# Minibinder mutations against a Kocuria YciI family protein

A histidine set among four valines marked this site on the target, a YciI family protein from Kocuria. The binder was an 82-residue minibinder. Every structure and binding outcome described here was computed rather than measured.

Target sequence: MSVYALNYVYGGPQDILTEHRPAHRAFLRELHERGVVIVSGPLEGDAALIVLRADSAEEIERIIAEDPLVVHGVVTEHTIREWTVTIGSVGSDTSA

Starting binder: SLSAAEIRNLKALLADADRAVAKGKPSWVAFYLERIGKILKRMGRPSTPGEFRFLRDFMRFLRRNRRKIRRLVREARRMAAQ

Here is the predicted structure of the unmutated complex.
């Protein structure tokens, strides 16, 4: 299991994003409660960073296929990159 | 060819487009049609039963709503130009 940086780019009318934002946040909150999503937040420029634990990028693709913002086309592009934490920690301290 | 997930996405976008037409929301109609168009462009020539069924349903939707879609898309372009 590795840590990944998932970046979303949003498009379309702002009111479509607003309509689906509550369901999207509920989707991420559930993943956070299960330990899959570590942190998530908006970036400037109609974008977001989501940091996840997963076995592969393919698993993340399967997970986000059910994200309301993906399902309803608001996420116009995304990238998934494995991310290695070398300074600091996210979610848990494995050094102990 | 498109994955099962991409076919599900197209179906959801078509349902969204249909609802947007019924509600008369110009910018939403233009957005959903653009998203569908991009996926269809990436698909290219259809090759699977799911792809053919979606194209049939999409063409039926376009024919049924031709006047409304033309009017709403034109209005969306005017709104974007302001």

In the starting model, the binder's first helix made hydrogen bonds from Asn9 to the backbone of target Val71 and from Asp16 to target His72. On its second helix, Trp28, Phe31 and Tyr32 gathered around target Ile16, while Arg35 lay against target Thr76. All mutations below were in the binder.

## Round 1: Arg35 to Ala

Alanine in place of Arg35 was predicted to be neutral. The shortened side chain lost target Thr76, and binder Phe31 lost target Gly11, suggesting that neither contact mattered much here. The starting design remained the running best.

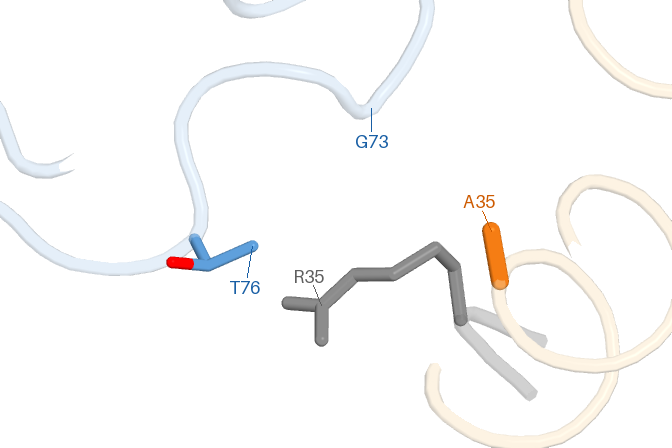
Alanine in place of Arg35 near target Gly73 and Thr76, with the old side chain gray, the new one orange and target residues blue. Only one of the repeated predictions is pictured each time, with dashes for its possible hydrogen bonds; the text follows the consensus of the predictions, so the two can differ.

## Round 2: Ala12 to Leu

With leucine in place of Ala12, the modelled interface deteriorated. Alanine had only grazed target Val71; leucine rested against it, but binder Asn9 lost its hydrogen bond to that valine's backbone. The added bulk may have displaced the first helix.

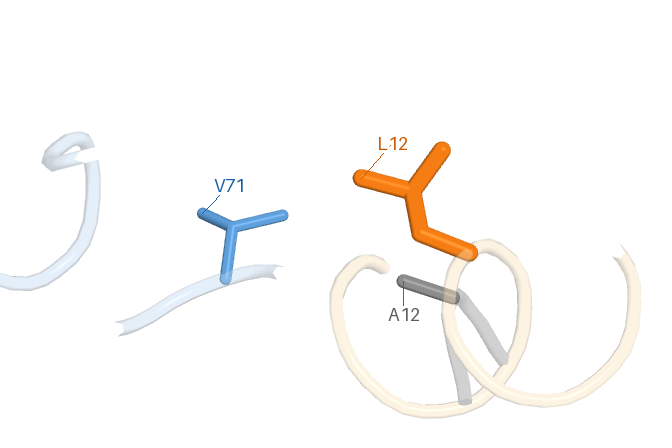
Leucine in place of Ala12, beside target Val71.

## Round 3: Trp28 to Met

Methionine in place of Trp28 was predicted to weaken binding. Tryptophan had covered target Asp15, Ile16 and Glu19, donating a hydrogen bond to Asp15. Methionine, which has no side-chain donor, only touched Asp15 and Ile16. Binder Tyr32 gained a hydrogen bond to target His20, while binder Asn9 lost its bond to target Val71.

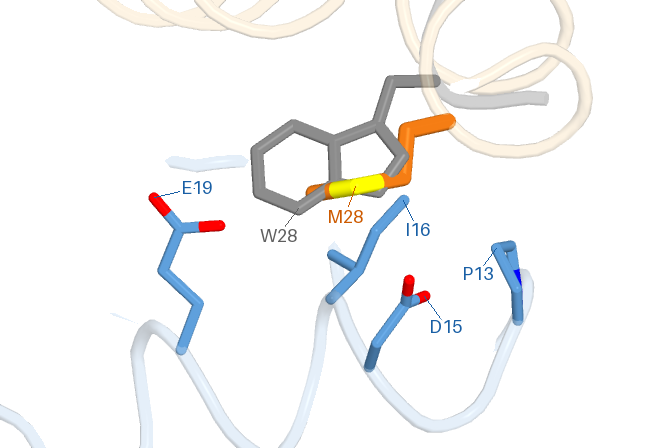
Methionine in place of Trp28, with target Asp15, Ile16 and Glu19.

## Round 4: Trp28 to Glu

Glutamate in place of Trp28 was predicted to be deleterious. It touched target Pro13 and Ile16 but lost Asp15 and Glu19, whose negative charges probably repelled it. A new contact between binder Phe31 and target Val74 did not compensate.

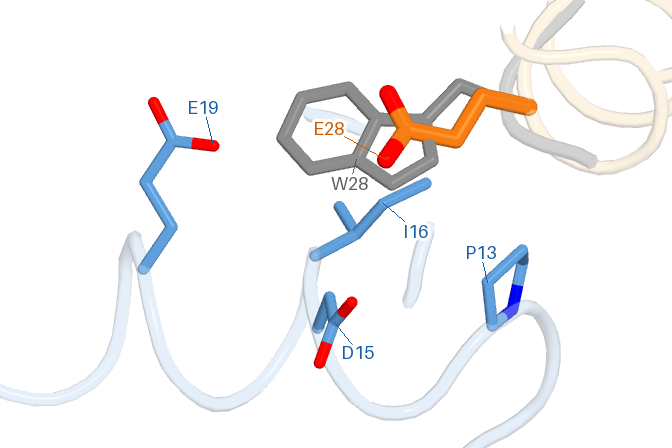
Glutamate in place of Trp28, with target Pro13, Asp15, Ile16 and Glu19.

## Round 5: Asn9 to Glu, Asp16 to Phe, Phe31 to Tyr

With glutamate in place of Asn9, phenylalanine in place of Asp16 and tyrosine in place of Phe31, the modelled interface deteriorated sharply. The binder could not be placed reliably. Both hydrogen-bonding residues of the first helix had changed along with the ring beside target Ile16, so no single mutation could be blamed.

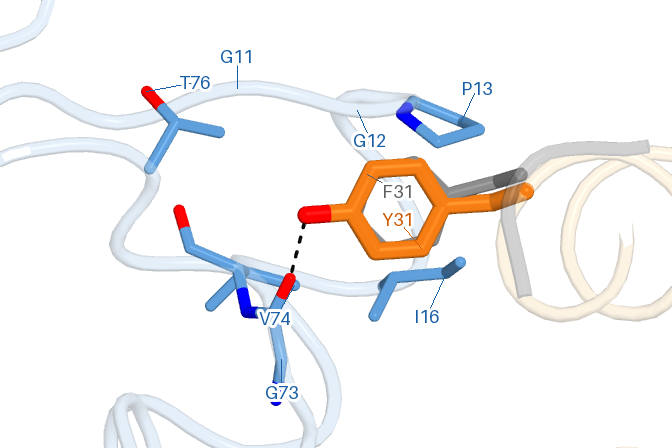
Tyrosine in place of Phe31, near target Gly12, Pro13, Ile16 and Gly73.

## Round 6: Arg35 to Leu

Leucine in place of Arg35 improved the modelled interface. Its contact moved from target Thr76 to Gly73, and binder Phe31 exchanged target Gly11 for Val74. A compact nonpolar side chain may have fitted this loop more closely. This design became the running best.

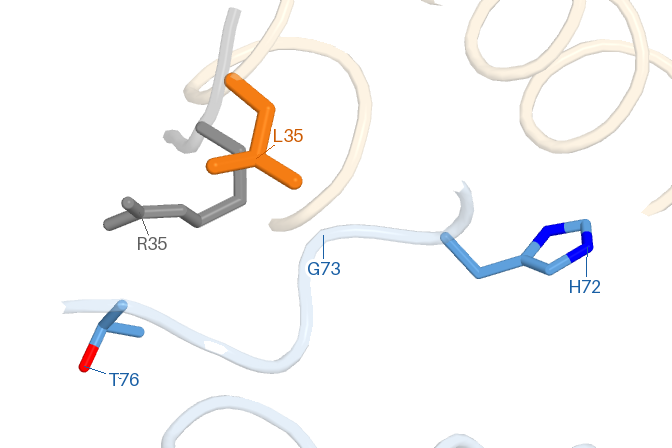
Leucine in place of Arg35, with target His72, Gly73 and Thr76.

## Round 7: Trp28 to Arg

Arginine in place of Trp28 was predicted to weaken binding greatly. Tryptophan had spanned target Pro13, Asp15, Ile16 and Glu19, and the variant had no dependable binding position. A positive charge might have suited the two acids, but apparently could not replace the broad ring in this setting.

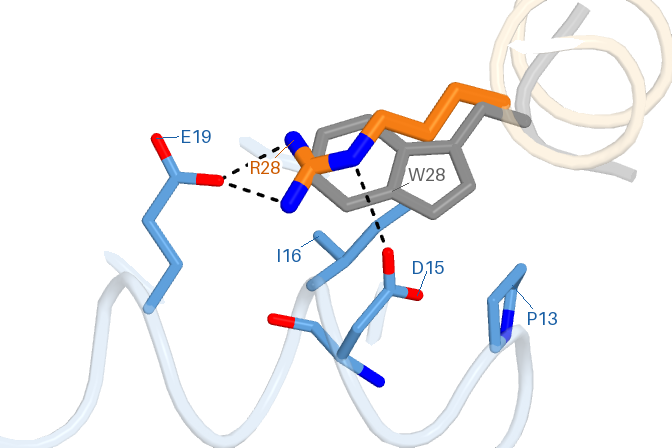
Arginine in place of Trp28, near target Asp15, Ile16 and Glu19.

## Round 8: Trp28 to Arg, Phe31 to His, Leu35 to Arg

Arginine in place of Trp28, histidine in place of Phe31 and arginine in place of Leu35 were together predicted to be neutral. Arg28 formed salt bridges with target Asp15 and Glu19. His31 kept target Gly12, Pro13 and Ile16, lost Val74 and hydrogen-bonded to the Gly73 backbone, while Arg35 returned to target Thr76. The effect of Arg28 thus seemed to depend on its neighbours. The running best was unchanged.

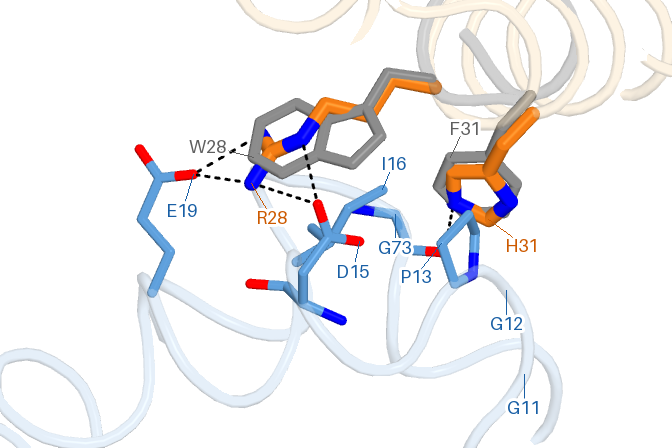
Histidine in place of Phe31 and arginine in place of Trp28, with target Asp15, Ile16, Glu19 and Gly73.

## Round 9: Phe31 to His

On its own, histidine in place of Phe31 was predicted to be strongly deleterious. It hydrogen-bonded to the backbone of target His72 and Gly73 but gave up packing against Gly12, Gly73 and Val74. Polar bonds were apparently a poor trade for nonpolar coverage.

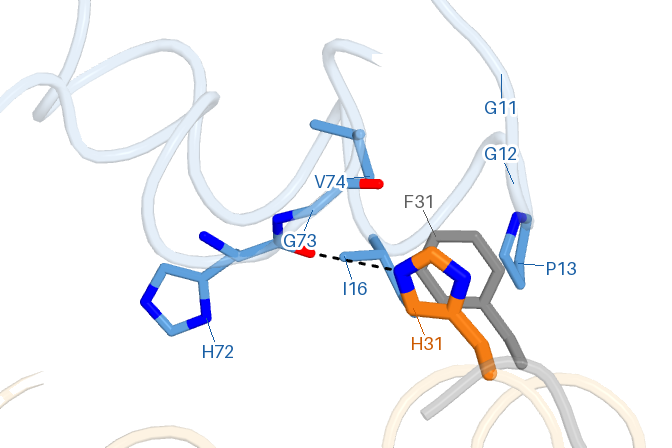
Histidine in place of Phe31, with target Pro13, Ile16, His72 and Gly73.

## Round 10: Trp28 to Glu

Glutamate in place of Trp28, now alongside Leu35, made the modelled interface deteriorate severely. No trustworthy arrangement emerged. As in round 4, loss of the ring and repulsion from target Asp15 and Glu19 were plausible causes.

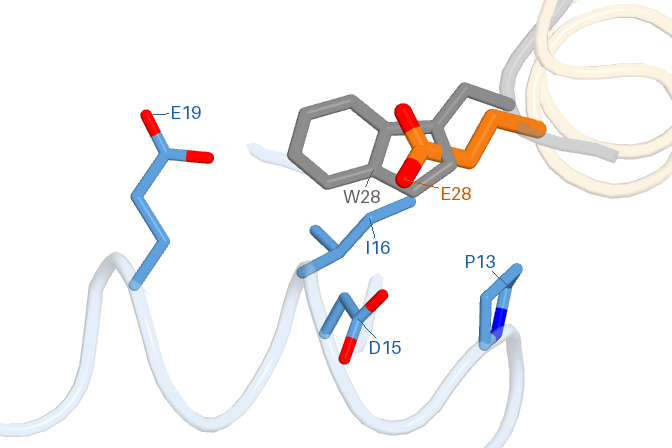
Glutamate in place of Trp28, near target Asp15, Ile16 and Glu19.

## Round 11: Ala12 to Thr

Threonine in place of Ala12 left predicted binding about the same. It made fuller contact with target Val71 and, unlike the larger leucine, spared the hydrogen bond from binder Asn9. The mutation was not carried forward from this round.

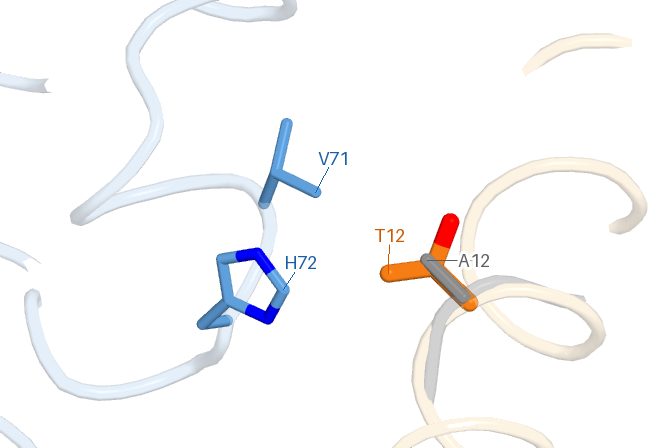
Threonine in place of Ala12, beside target Val71 and His72.

## Round 12: Phe31 to Leu

Predicted binding weakened greatly with leucine in place of Phe31. The ring had touched target Gly12, Pro13, Ile16, Gly73 and Val74, and without it the binder's placement was uncertain. Hydrophobicity alone seemed insufficient, perhaps because a flat ring lies better against the backbone that glycines expose.

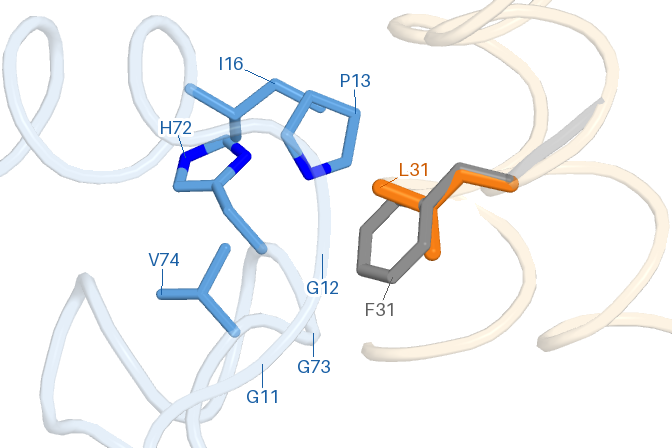
Leucine in place of Phe31, overlaid on the earlier design's pose, with target Gly12, Pro13, Ile16 and Gly73.

## Round 13: Phe31 to Lys

Lysine in place of Phe31 was predicted to be highly deleterious. The model was too uncertain to assign contacts. A flexible, charged chain probably suited the largely nonpolar surface around target Pro13 and Ile16 poorly.

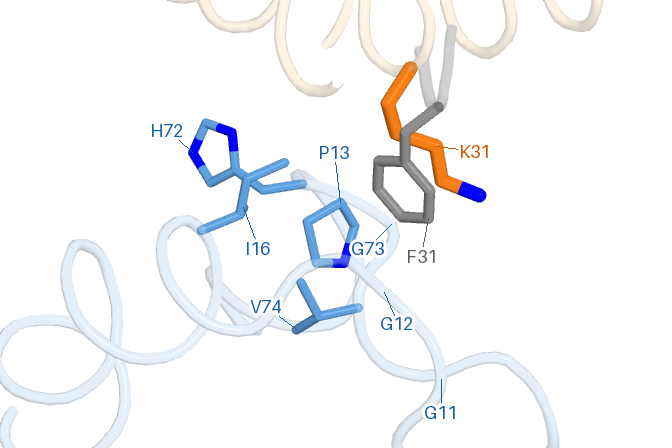
Lysine in place of Phe31, near target Pro13, Ile16 and Val74.

## Round 14: Phe31 to Thr

The modelled interface deteriorated steeply with threonine in place of Phe31. No reliable complex was obtained. Threonine was presumably too short to bridge the target's Pro13 and Gly73 loops as the ring had.

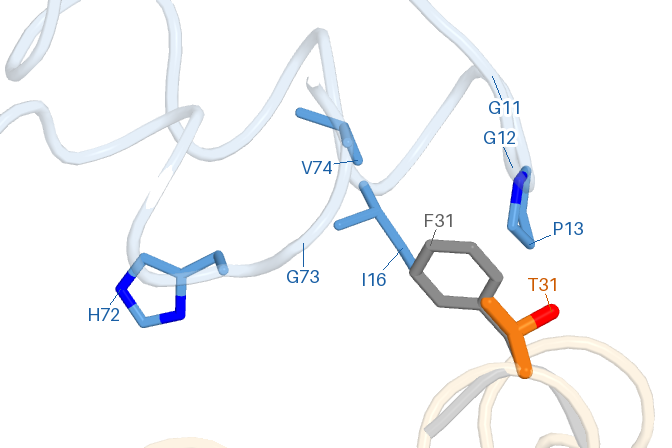
Threonine in place of Phe31, superimposed on the earlier design's pose, with target Pro13, Ile16 and Gly73.

## Round 15: Asp16 to Tyr

Tyrosine in place of Asp16 was predicted to weaken binding severely. Aspartate had hydrogen-bonded to target His72, and the variant had no well-defined position on the target. Losing that bond, adding a bulky ring, or both could have been responsible.

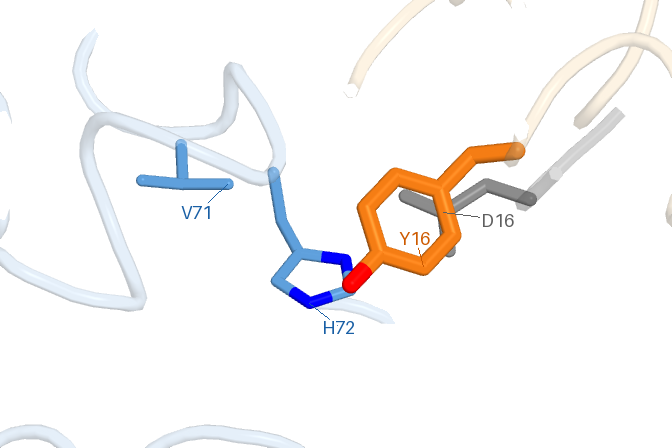
Tyrosine in place of Asp16, near target Val71 and His72.

## Round 16: Asn9 to Gln, Ala12 to Thr, Trp28 to Arg

Glutamine in place of Asn9, threonine in place of Ala12 and arginine in place of Trp28 were jointly predicted to be beneficial. The longer Gln9 hydrogen-bonded to the backbone of target Val70 as well as Val71, and Thr12 leaned on the latter. Arg28 kept contact with target Ile16 and formed salt bridges to Asp15 and Glu19.

Singly, Thr12 had been predicted to be neutral and Arg28 strongly deleterious, while Gln9 was never tried alone. A better-anchored first helix may have allowed the salt bridges to form, but the gain belonged to the combination. All three joined Leu35 in the running best.

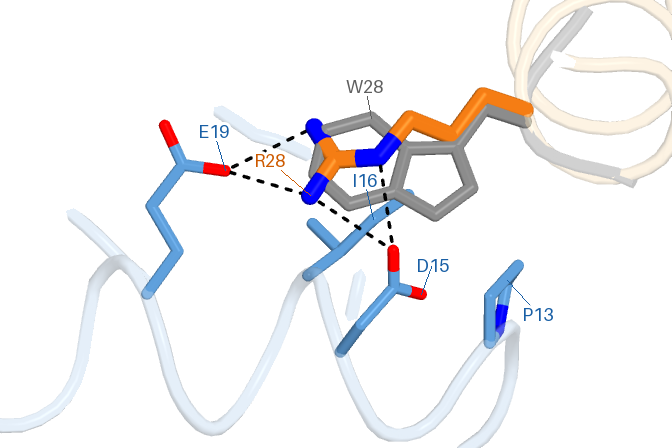
Arginine in place of Trp28, with target Pro13, Asp15, Ile16 and Glu19.

## Round 17: Leu35 to Arg

Arginine in place of Leu35 was predicted to strengthen binding. The restored residue traded target Gly73 for Thr76, and binder Phe31 regained target Gly11 while keeping Val74. This reversed the preference of round 6, possibly because the intervening mutations let the ring hold both contacts at once. The variant became the running best.

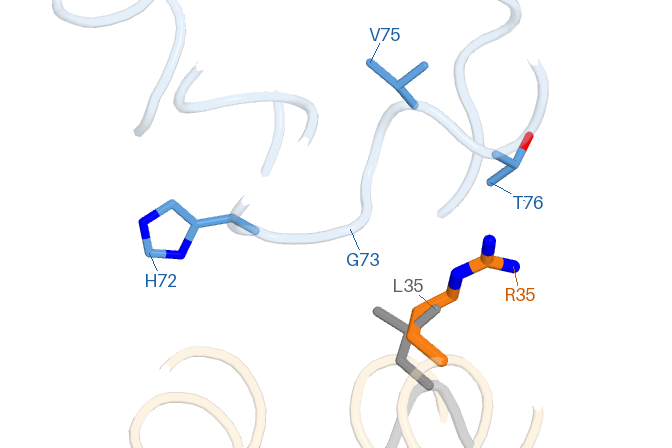
Arginine in place of Leu35, with target Gly73, Val75 and Thr76.

## Round 18: Gln9 to Arg, Phe31 to Tyr, Arg35 to Tyr

With arginine in place of Gln9, tyrosine in place of Phe31 and tyrosine in place of Arg35, the modelled interface deteriorated drastically. The old residues had engaged target Val70, the glycine-bearing loops and Thr76, respectively; the new ones could not be located with confidence. Tyr31 was shared with round 5 but never isolated, so its role remained uncertain.

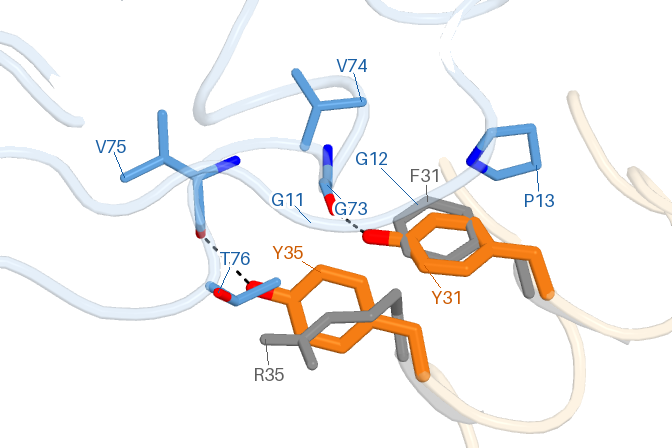
Tyrosine in place of both Phe31 and Arg35, near target Pro13, Gly73 and Thr76.

## The final design

The overall best came from round 17, with a modelled interface greatly improved over the start. It carried glutamine in place of Asn9, threonine in place of Ala12 and arginine in place of Trp28.

Final binder: SLSAAEIRQLKTLLADADRAVAKGKPSRVAFYLERIGKILKRMGRPSTPGEFRFLRDFMRFLRRNRRKIRRLVREARRMAAQ

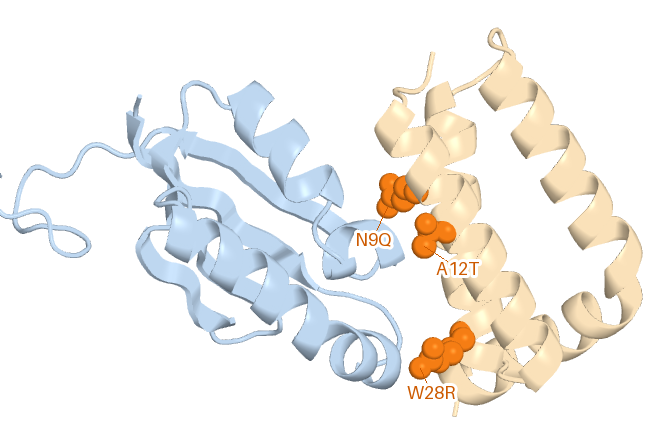
The final complex, with the target pale blue, the binder pale orange and side chains that differ from the start as orange spheres.

## What the target wanted from a binder

On the binder's second helix, the predictions favored phenylalanine at position 31, spanning target Ile16 and the two glycine-bearing loops. Position 28 suited a side chain that could cover target Ile16 and bond to the nearby acids: tryptophan, or arginine with supporting mutations. Position 35 was more tolerant, with leucine or arginine preferred according to context.

On the first helix, they favored an amide at position 9 for the backbone of target Val70 or Val71, a small residue at 12, and aspartate at 16 for target His72. The final model also paired binder Arg8 with target Glu66, binder Leu13 with target His72 and binder Tyr32 with target Ile16, although those positions were never varied.

The predictions disfavored replacing Phe31 alone with histidine, leucine, lysine or threonine. They also argued against glutamate or methionine at 28, arginine introduced there by itself, leucine at 12 and tyrosine at 16.